# Designing an antibody Fv against ketohydroxyglutarate aldolase

The target is ketohydroxyglutarate aldolase from Methylobacterium, possibly a single domain of it: MSEVQVSVSIPDSDRFESTVQAASAIGLKVQDKLDILGVATGSISRSALGKLRDVPGVDSVEVQREVGIPARVR

The starting Fv, with VH and VL each numbered sequentially: VH: EVQLQQSGTVLARPGASVKMSCEASGYTFTDHFMHWLKKRPGQGLEWIGTIFPGNGGTSYNQRFKGKAKLTAVTSTSTAYMELSSLTNEDSAVYYCTRQASGPDIAGSFDYWGQGTTLTVSS VL: DIQMTQTTSSLSASLGDRVTISCRASQDIDGHLTWYQQKPDGTVKLLIYYASNLYSGVPSRFSGSGSGTDYSLTISNLEQEDVANYFCQQYRKSPDTFGGGTKLEIK

Modelled complex:
Amino acid sequence: MSEVQVSVSIPDSDRFESTVQAASAIGLKVQDKLDILGVATGSISRSALGKLRDVPGVDSVEVQREVGIPARVR
Amino acid sequence: EVQLQQSGTVLARPGASVKMSCEASGYTFTDHFMHWLKKRPGQGLEWIGTIFPGNGGTSYNQRFKGKAKLTAVTSTSTAYMELSSLTNEDSAVYYCTRQASGPDIAGSFDYWGQGTTLTVSS
Amino acid sequence: DIQMTQTTSSLSASLGDRVTISCRASQDIDGHLTWYQQKPDGTVKLLIYYASNLYSGVPSRFSGSGSGTDYSLTISNLEQEDVANYFCQQYRKSPDTFGGGTKLEIK
């Protein structure tokens, strides 16, 4: 299914890294960790957005744009 | 091979508390959510809640807040569920199950324990 | 909560048959549906995820379809090992909820 680019708000700095780990378990492919801002960015399957929003410690998930059909060529 | 081994059958009296276990093997315990489910005869499964062993974070079905408490011990790769103030309505089979990882599958449960039967007799 | 309904609680069929098991959600779940098999010995296996994707190791005679509120599991060329309870799960909206199951027997 299509992947989307997201920004994940994680406001509790003491739990930032562990919350990112939990988000990765849902399928978030982390690109940037902006821990001073309490934000992690990355891509995730559209089908997992609801589960990502339900991760304990995640305040909000903002979809920036769809990553669409092209996966990165490896 | 991934395995979830649950503790044995429990017989309890009303008003008691019980704690049951789910020992995980064959994967990195701290990398997956663990879920607990309730099965009563003639009814569909009910979702109780989940724990992320990597940080101890929990989320509960509102219907089970105050009834169930989920914990995990990473050194033994074991998840626990404690049920308190038992009544006949708590008599059920309880399952632990692992949340899958990967594209489009992360909302599904890929490995299940064998179930723990709890009987609460008055 | 999203209610999941499997109106057929038991189903009897012959070896080699094709059967279809239905699951209906009380609101649109946008394909966020999993099918499971529980064998008589109690073991539970994931069959189909995200409505139509076949889980690794599951025979290709199993397939899933549907959208919106209506979903189906189809089992072709029934075999004796398919005697089981089949149930669905929605994970679109917390709490996760499950259908009541359809028990399949071979006559």
């Amino acid at each position: 299914m299509s992947e989307v680019q997201v920004s994940v708000s994680i406001p509790d700095s003491d739990r930032f890294e562990s919350t990112v780990q939990a988000a990765s378990a849902i399928g978030l492919k982390v690109q940037d960790k902006l821990d001073i801002l309490g934000v992690a960015t990355g891509s995730i399957s559209r089908s997992a957005l609801g589960k990502l929003r339900d991760v304990p410690g995640v305040d909000s998930v903002e979809v920036q744009r769809e990553v669409g059909i092209p996966a990165r060529v490896r | 091979e991934v395995q979830l081994q649950q503790s044995g059958t429990v017989l309890a009296r009303p008003g008691a508390s019980v704690k049951m276990s789910c020992e995980a093997s064959g994967y990195t315990f701290t990398d997956h959510f663990m879920h607990w489910l309730k099965k009563r005869p003639g009814q569909g499964l009910e979702w109780i809640g989940t724990i992320f062993p990597g940080n101890g974070g929990t989320s509960y079905n509102q219907r089970f807040k105050g009834k169930a408490k989920l914990t995990a011990v990473t050194s033994t790769s074991t998840a626990y569920m404690e049920l308190s103030s038992l009544t006949n309505e708590d008599s059920a089979v309880y399952y632990c199950t692992r949340q899958a990882s990967g594209p489009d599958i992360a909302g599904s449960f890929d490995y299940w324990g064998q179930g723990t039967t709890l009987t609460v007799s008055s | 909560d999203i209610q999941m309904t499997q109106t057929t609680s038991s189903l009897s069929a012959s070896l080699g048959d094709r059967v279809t098991i239905s699951c209906r959600a009380s609101q649109d779940i946008d394909g966020h549906l999993t099918w499971y098999q529980q064998k008589p010995d109690g073991t539970v296996k994931l069959l189909i995820y995200y409505a139509s994707n076949l889980y690794s190791g599951v025979p290709s005679r199993f397939s899933g379809s549907g959208s919106g509120t209506d979903y189906s599991l189809t089992i072709s060329n029934l075999e004796q090992e398919d005697v089981a309870n089949y149930f669905c799960q929605q994970y679109r909206k917390s709490p996760d909820t499950f259908g009541g199951g359809t028990k399949l027997e071979i006559k």

All structures and binding effects here come from computation, not experiment.

## 1. Aromatic rings on both chains

What happens with VH F33D and F52I plus VL Y50N and Y91R? The variant underperforms the starting design in silico by a wide margin and has no reliable pose. Originally, VH F33 lies against target A22, I26, V55 and P56, and VH F52 against target Q21, A22 and A25. VL Y50 covers target M1 and S47, while VL Y91 meets target K51. Putting a charge on a hydrophobic patch is plausibly costly, though no substitution is tested alone.

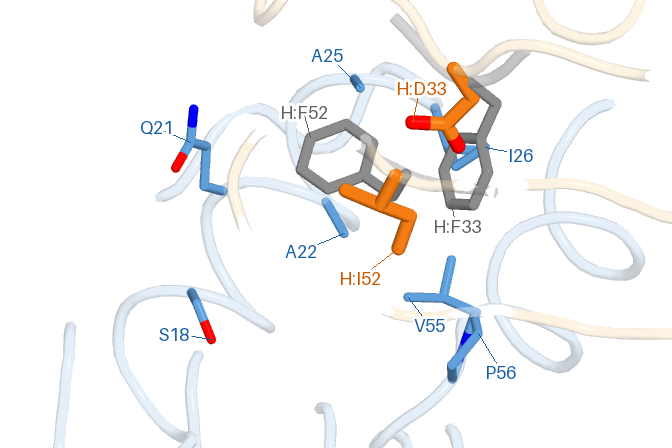
VH F33D and F52I overlaid on the earlier pose near target A22, A25 and I26, with old side chains gray, new ones orange and target residues blue. In every panel, a dashed line is a polar contact in that particular model; the text goes by what most predictions agree on, which may be fewer bonds.

## 2. Polar contacts and a larger ring

How do VH D31L, N55V and A106Y fare alongside VL H32N? They are predicted to diminish binding sharply, and the complex cannot be placed with confidence. In the running best, VH N55 and VL H32 hydrogen-bond to the backbones of target S18 and S47, respectively. VH A106 rests on target I26, and VH D31 grazes target A25. Valine's side chain cannot hydrogen-bond, which may contribute.

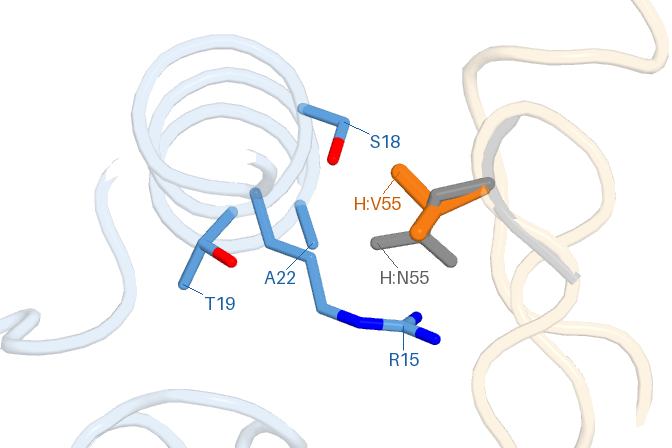
VH N55V superimposed on the earlier pose beside target R15, S18 and T19.

## 3. Methionine and histidine

What about just VH A100M and VL Y50H? This pair falls far behind in silico, without a trustworthy pose. VH A100 has no lasting target contact, so methionine might disturb its loop instead. Histidine might also cover target M1 and S47 less well than VL Y50 does.

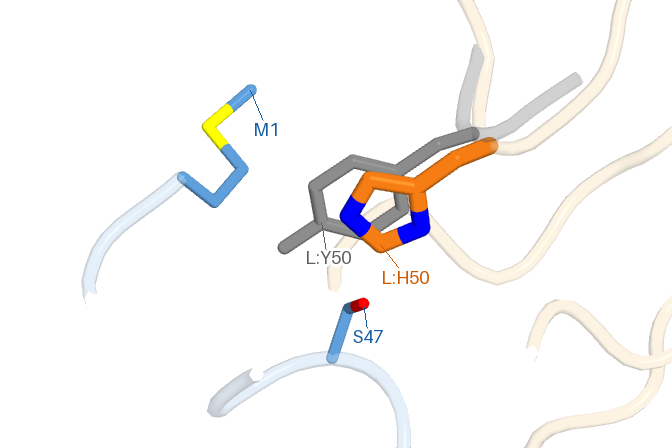
VL Y50H overlaid on the earlier pose near target M1 and S47.

## 4. A little more bulk

Is there room for VH G57A and A106I? The variant underperforms in silico, and its placement is uncertain. VH G57 only brushes target P56, while VH A106 sits against target I26. Glycine permits backbone shapes that other residues resist, and branched isoleucine may fit awkwardly, but both explanations are conjecture.

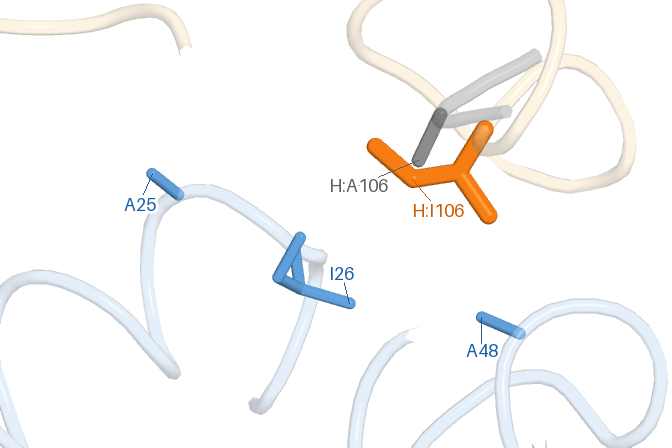
VH A106I with target A25, I26 and A48.

## 5. Small and polar side chains

What follows from VH D31S and G57N with VL Y50D and Y91A? Predicted binding drops steeply, and no dependable pose emerges. The VH positions have only glancing contacts to lose, whereas the VL tyrosines lie against target M1, S47 and K51. Removing those rings is a reasonable suspect, as is replacing the glycine.

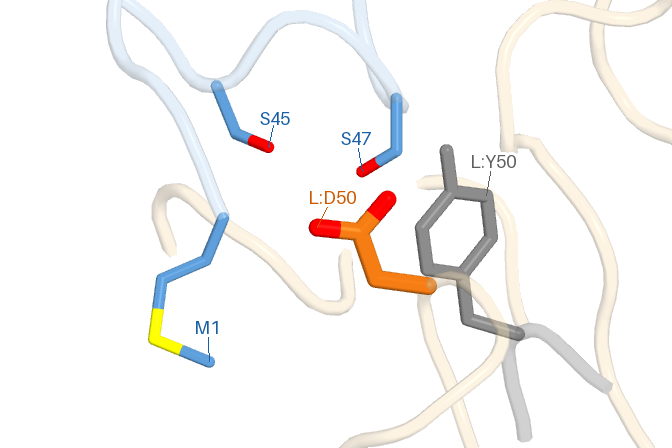
VL Y50D with target M1, S45 and S47.

## 6. Branched side chains and an acid

Now take VH N55I and G57L with VL Y50D and S94I: better or worse? They underperform heavily in silico, leaving the pose unresolved. Isoleucine lacks the amide that VH N55 offers target S18, and at VL 94 it replaces a hydroxyl near target D54. These polar surroundings may suit hydrocarbons poorly, although the lost glycine and tyrosine could also matter.

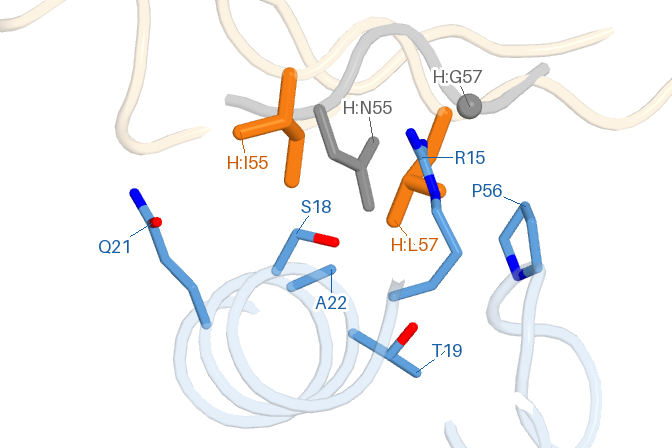
VH N55I and G57L near target R15, S18 and P56.

## 7. Tryptophans in VH, two changes in VL

What do VH F52W and A106W do together with VL H32S and R92F? They are predicted to boost binding greatly, and the variant becomes the running best.

VH W52 keeps phenylalanine's contacts with target Q21, A22 and A25 and adds a hydrogen bond to the target S18 backbone. Tryptophan can do both because its broad ring carries an NH donor. VH W106 reaches past target I26 to A48. VL S32 gives up histidine's bond to the target S47 backbone, while VL F92 settles against S47, where arginine had no stable contact.

The pose also shifts. VH N55 now bonds to the target S18 side chain instead of its backbone, VH D104 loses its bond to target S45, and VL Y50 loosens from target S47. Broader aromatic coverage probably outweighs these losses, but the credit belongs to the set.

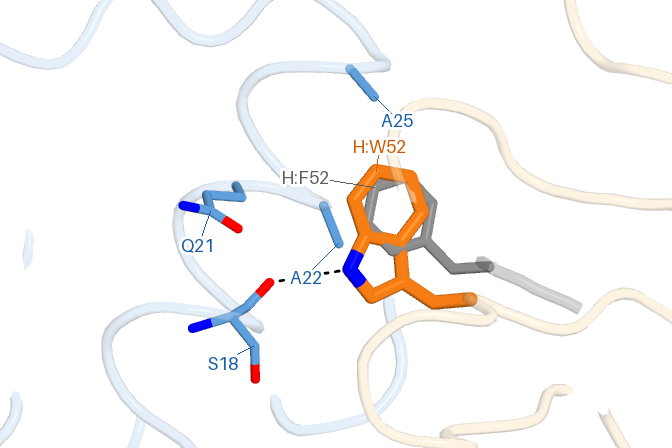
VH F52W with target S18, Q21, A22 and A25.

## 8. Removing one acid, adding another

How does the new interface respond to VH D104L and VL Y91E? The pair badly underperforms the running best in silico and yields no credible pose. VH D104 now only skims target M1, and VL Y91 target K51. Glutamate near lysine sounds attractive, and these faint contacts do not explain the loss.

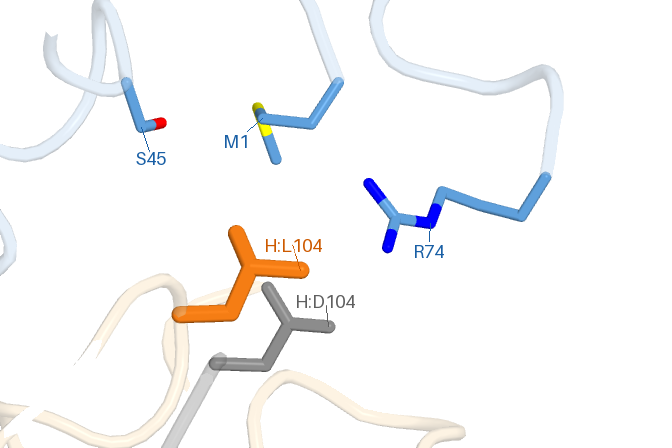
VH D104L with target M1, S45 and R74.

## 9. A flexible chain and a charge reversal

Where do VH W52M and VL D30R take the design? They are predicted to diminish binding severely, with no settled pose. Methionine has neither the flat face that VH W52 lays over target Q21, A22 and A25 nor its donor for target S18. That seems the likelier cause, since VL D30 merely grazes target S47, but the charge reversal could contribute.

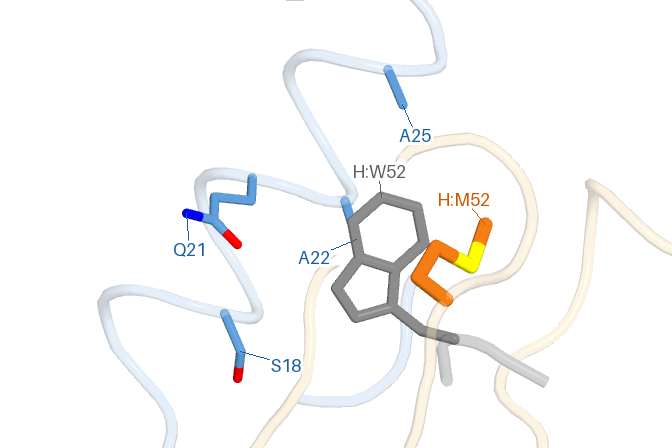
VH W52M superimposed on the earlier pose beside target S18, Q21, A22 and A25.

## 10. Charges in the VH loops

What is the effect of VH D31R and N55D? The variant outperforms the running best in silico and replaces it. VH D55 keeps asparagine's hydrogen bond and close fit to target S18, and trades a backbone hydrogen bond with target R15 for a salt bridge. VH R31 only brushes target Q21, as aspartate did target A25. Elsewhere, VH W52 gains a bond to the target S18 side chain, and VL Y91 a backbone bond with target K51. Adding charge without changing shape at VH 55 is the likeliest explanation.

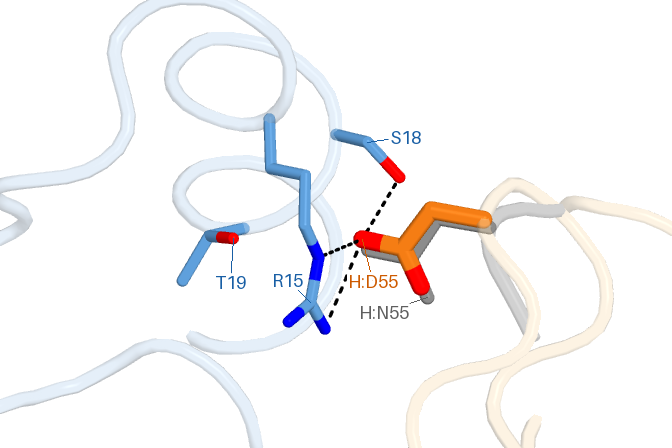
VH N55D with target R15, S18 and T19.

## 11. Aspartates and asparagines

Consider VH G54D, D55N and S59N with VL D96N: which way does the prediction move? Predicted binding falls a long way. VH D54 gains a hydrogen bond to target S18, and VH N59 one to the target D54 backbone. However, VH N55 loses the salt bridge to target R15, VL N96 reduces the bridge with target K51 to a hydrogen bond, and VL Y91 loses its backbone bond to K51. The extra hydrogen bonds appear to be poor compensation for paired charges.

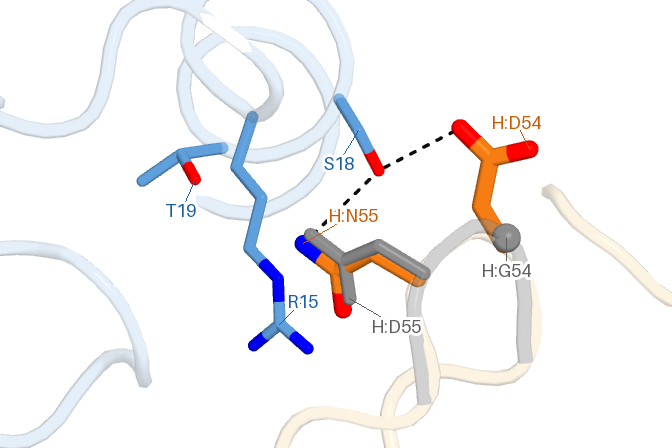
VH D55N and G54D with target R15, S18 and T19.

## 12. Larger residues at the rim

How do VH G57L and VL D30Y compare with the running best? They underperform it substantially in silico. VH L57 presses against target R15 and P56, which glycine only skirted, and VL Y30 exchanges a faint contact with target S47 for one with target M1. VH D55 gains a backbone bond with target R15 and VL Y50 meets target M1, but VH F33 loses target P56. Leucine may be crowding the ring out, so added contact need not mean a better fit.

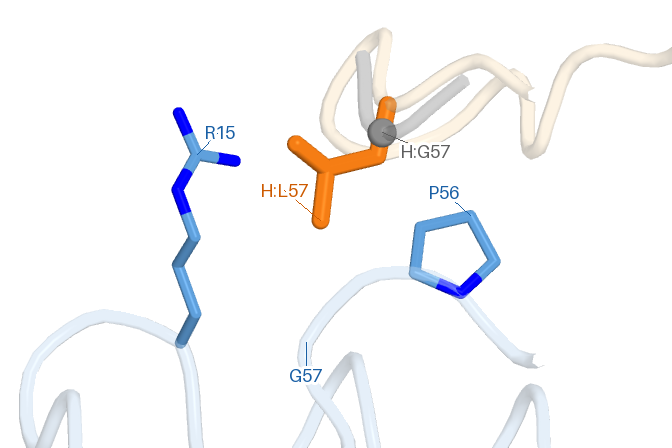
VH G57L with target R15, P56 and G57.

## 13. Two peripheral positions

What comes of VH Q99A and VL G31E? They are predicted to boost binding, and both pass into the running best. VH A99 gives up glutamine's light touch on target A25 and I26, and VL 31 has no persistent target contact before or after. Neighboring VL D30 does settle against target S47. The contacts explain little here, so the benefit may be indirect, through loop shape or charge.

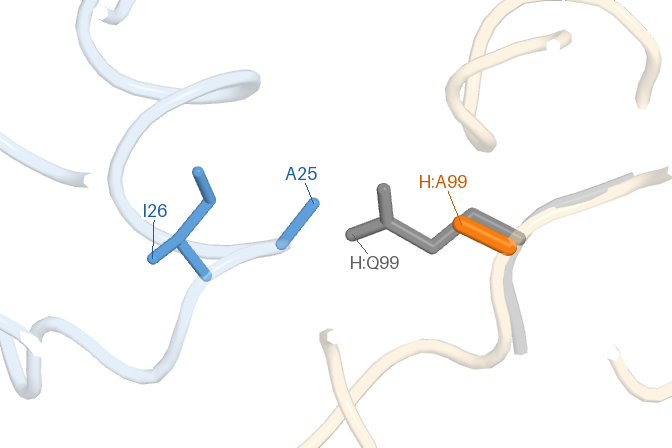
VH Q99A with target A25 and I26.

## 14. Changes across three loops

What should we expect from VH W52D, T58Q and S101I plus VL S94E? The variant underperforms drastically in silico and cannot be positioned reliably. Aspartate removes the VH 52 ring, which now bonds to both backbone and side chain of target S18. VL S94 hydrogen-bonds to target D54, which glutamate would probably repel. VH T58 and S101 have only marginal contacts, with target P56 and A25.

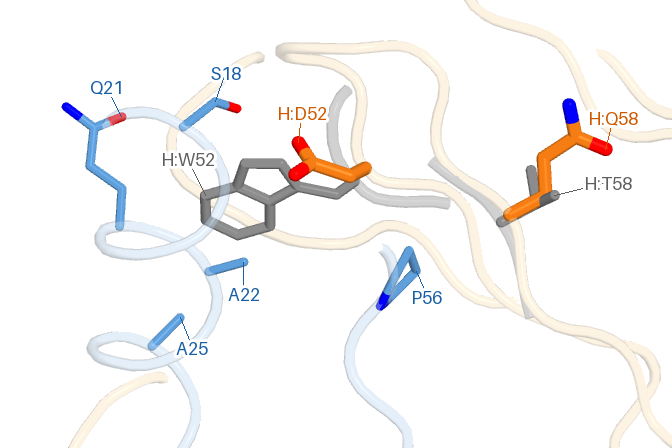
VH W52D and T58Q overlaid on the earlier pose near target S18, A22, A25 and P56.

## 15. Three aspartates and a phenylalanine

How about VH D55P with VL D30Y, F92L and D96A? Together they are predicted to diminish binding markedly, and the pose is indeterminate. Proline and alanine cannot form the salt bridges to target R15 and K51, echoing variant 11. Both residues resting on target S47, VL D30 and F92, also change, so the charges cannot take all the blame.

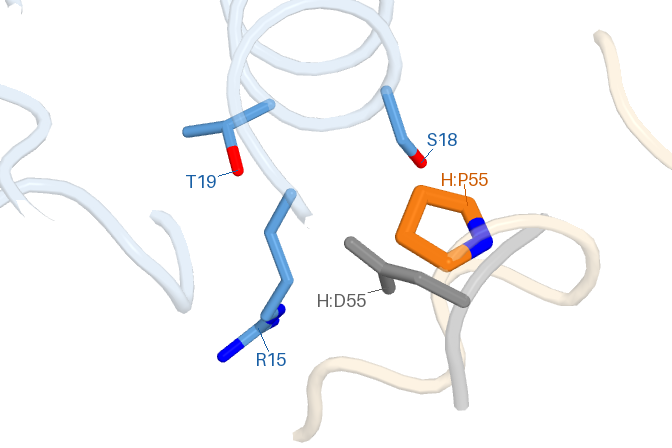
VH D55P superimposed on the earlier pose beside target R15, S18 and T19.

## 16. Redistributing bulk

What results from VH G57F, G102Q and W106I with VL Y50L? In silico, the variant trails far behind. VH I106 still meets target I26 and A48, but lacks tryptophan's bond to the I26 backbone and its reach to target K51. VH F57 rests on target P56, VH Q102 loses glycine's faint contacts, and VL 50 still only grazes target S47. VH W52 also loses its bonds to target S18, and VH S59 its bond to the target D54 backbone. The damage apparently spreads beyond the substituted sites.

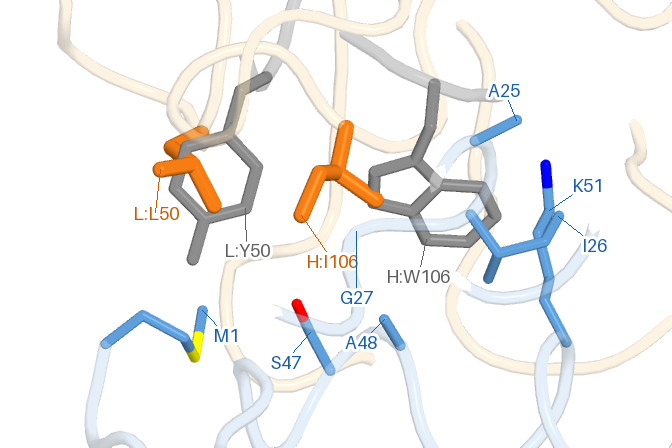
VH W106I and VL Y50L with target I26, S47, A48 and K51.

## 17. Two reversions and two VL changes

What if VH A99Q and W106A join VL N53K and F92Y? The combination underperforms the running best in silico. Of tryptophan's contacts, VH A106 keeps only the nonpolar one with target I26, and VL Y92 leaves target S47 to brush target G50. VH Q99 and VL K53 add only faint contacts. VL D30 trades target S47 for a salt bridge with target R46, and VL Y50 moves onto S47, while the backbone bonds involving VH S59 and VL Y91 disappear. Losing the large ring plausibly outweighs the new bridge.

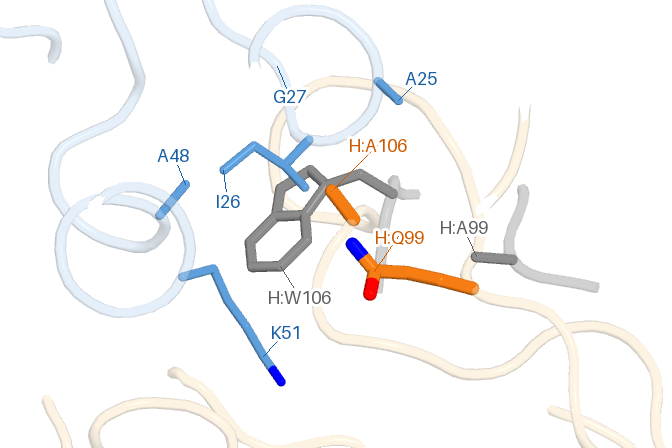
VH W106A and A99Q with target A25, I26, A48 and K51.

## What this target wants

Variant 13 is the overall best, far outperforming the start in silico with a confidently modelled interface. It carries VH D31R, F52W, N55D, Q99A and A106W, and VL G31E, H32S and R92F.

Its sequence is: VH: EVQLQQSGTVLARPGASVKMSCEASGYTFTRHFMHWLKKRPGQGLEWIGTIWPGDGGTSYNQRFKGKAKLTAVTSTSTAYMELSSLTNEDSAVYYCTRAASGPDIWGSFDYWGQGTTLTVSS VL: DIQMTQTTSSLSASLGDRVTISCRASQDIDESLTWYQQKPDGTVKLLIYYASNLYSGVPSRFSGSGSGTDYSLTISNLEQEDVANYFCQQYFKSPDTFGGGTKLEIK

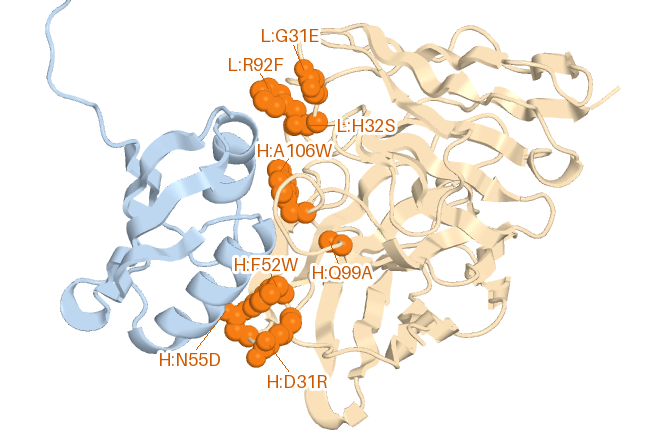
The final complex, with the target pale blue, the binder pale orange and side chains differing from the start as orange spheres.

The predictions favor broad aromatic side chains over the target's helical surface. VH F33 covers target A22, A25, I26 and P56. Tryptophan suits VH 52 and 106, apparently because it covers nonpolar surface while hydrogen-bonding to target S18 and the target I26 backbone, respectively.

Around these rings, they favor aspartates at VH 55 and VL 96, paired with target R15 and K51. Serines at VH 59 and VL 94 hydrogen-bond to target D54, VL Y91 makes a backbone bond with target K51, and VL D30 and F92 rest on target S47.

They disfavor shrinking the tryptophans, neutralizing the two salt bridges, enlarging VH G57 or replacing VL Y50 and Y91. Since every variant combines substitutions, these patterns are inferences about each position, not isolated effects.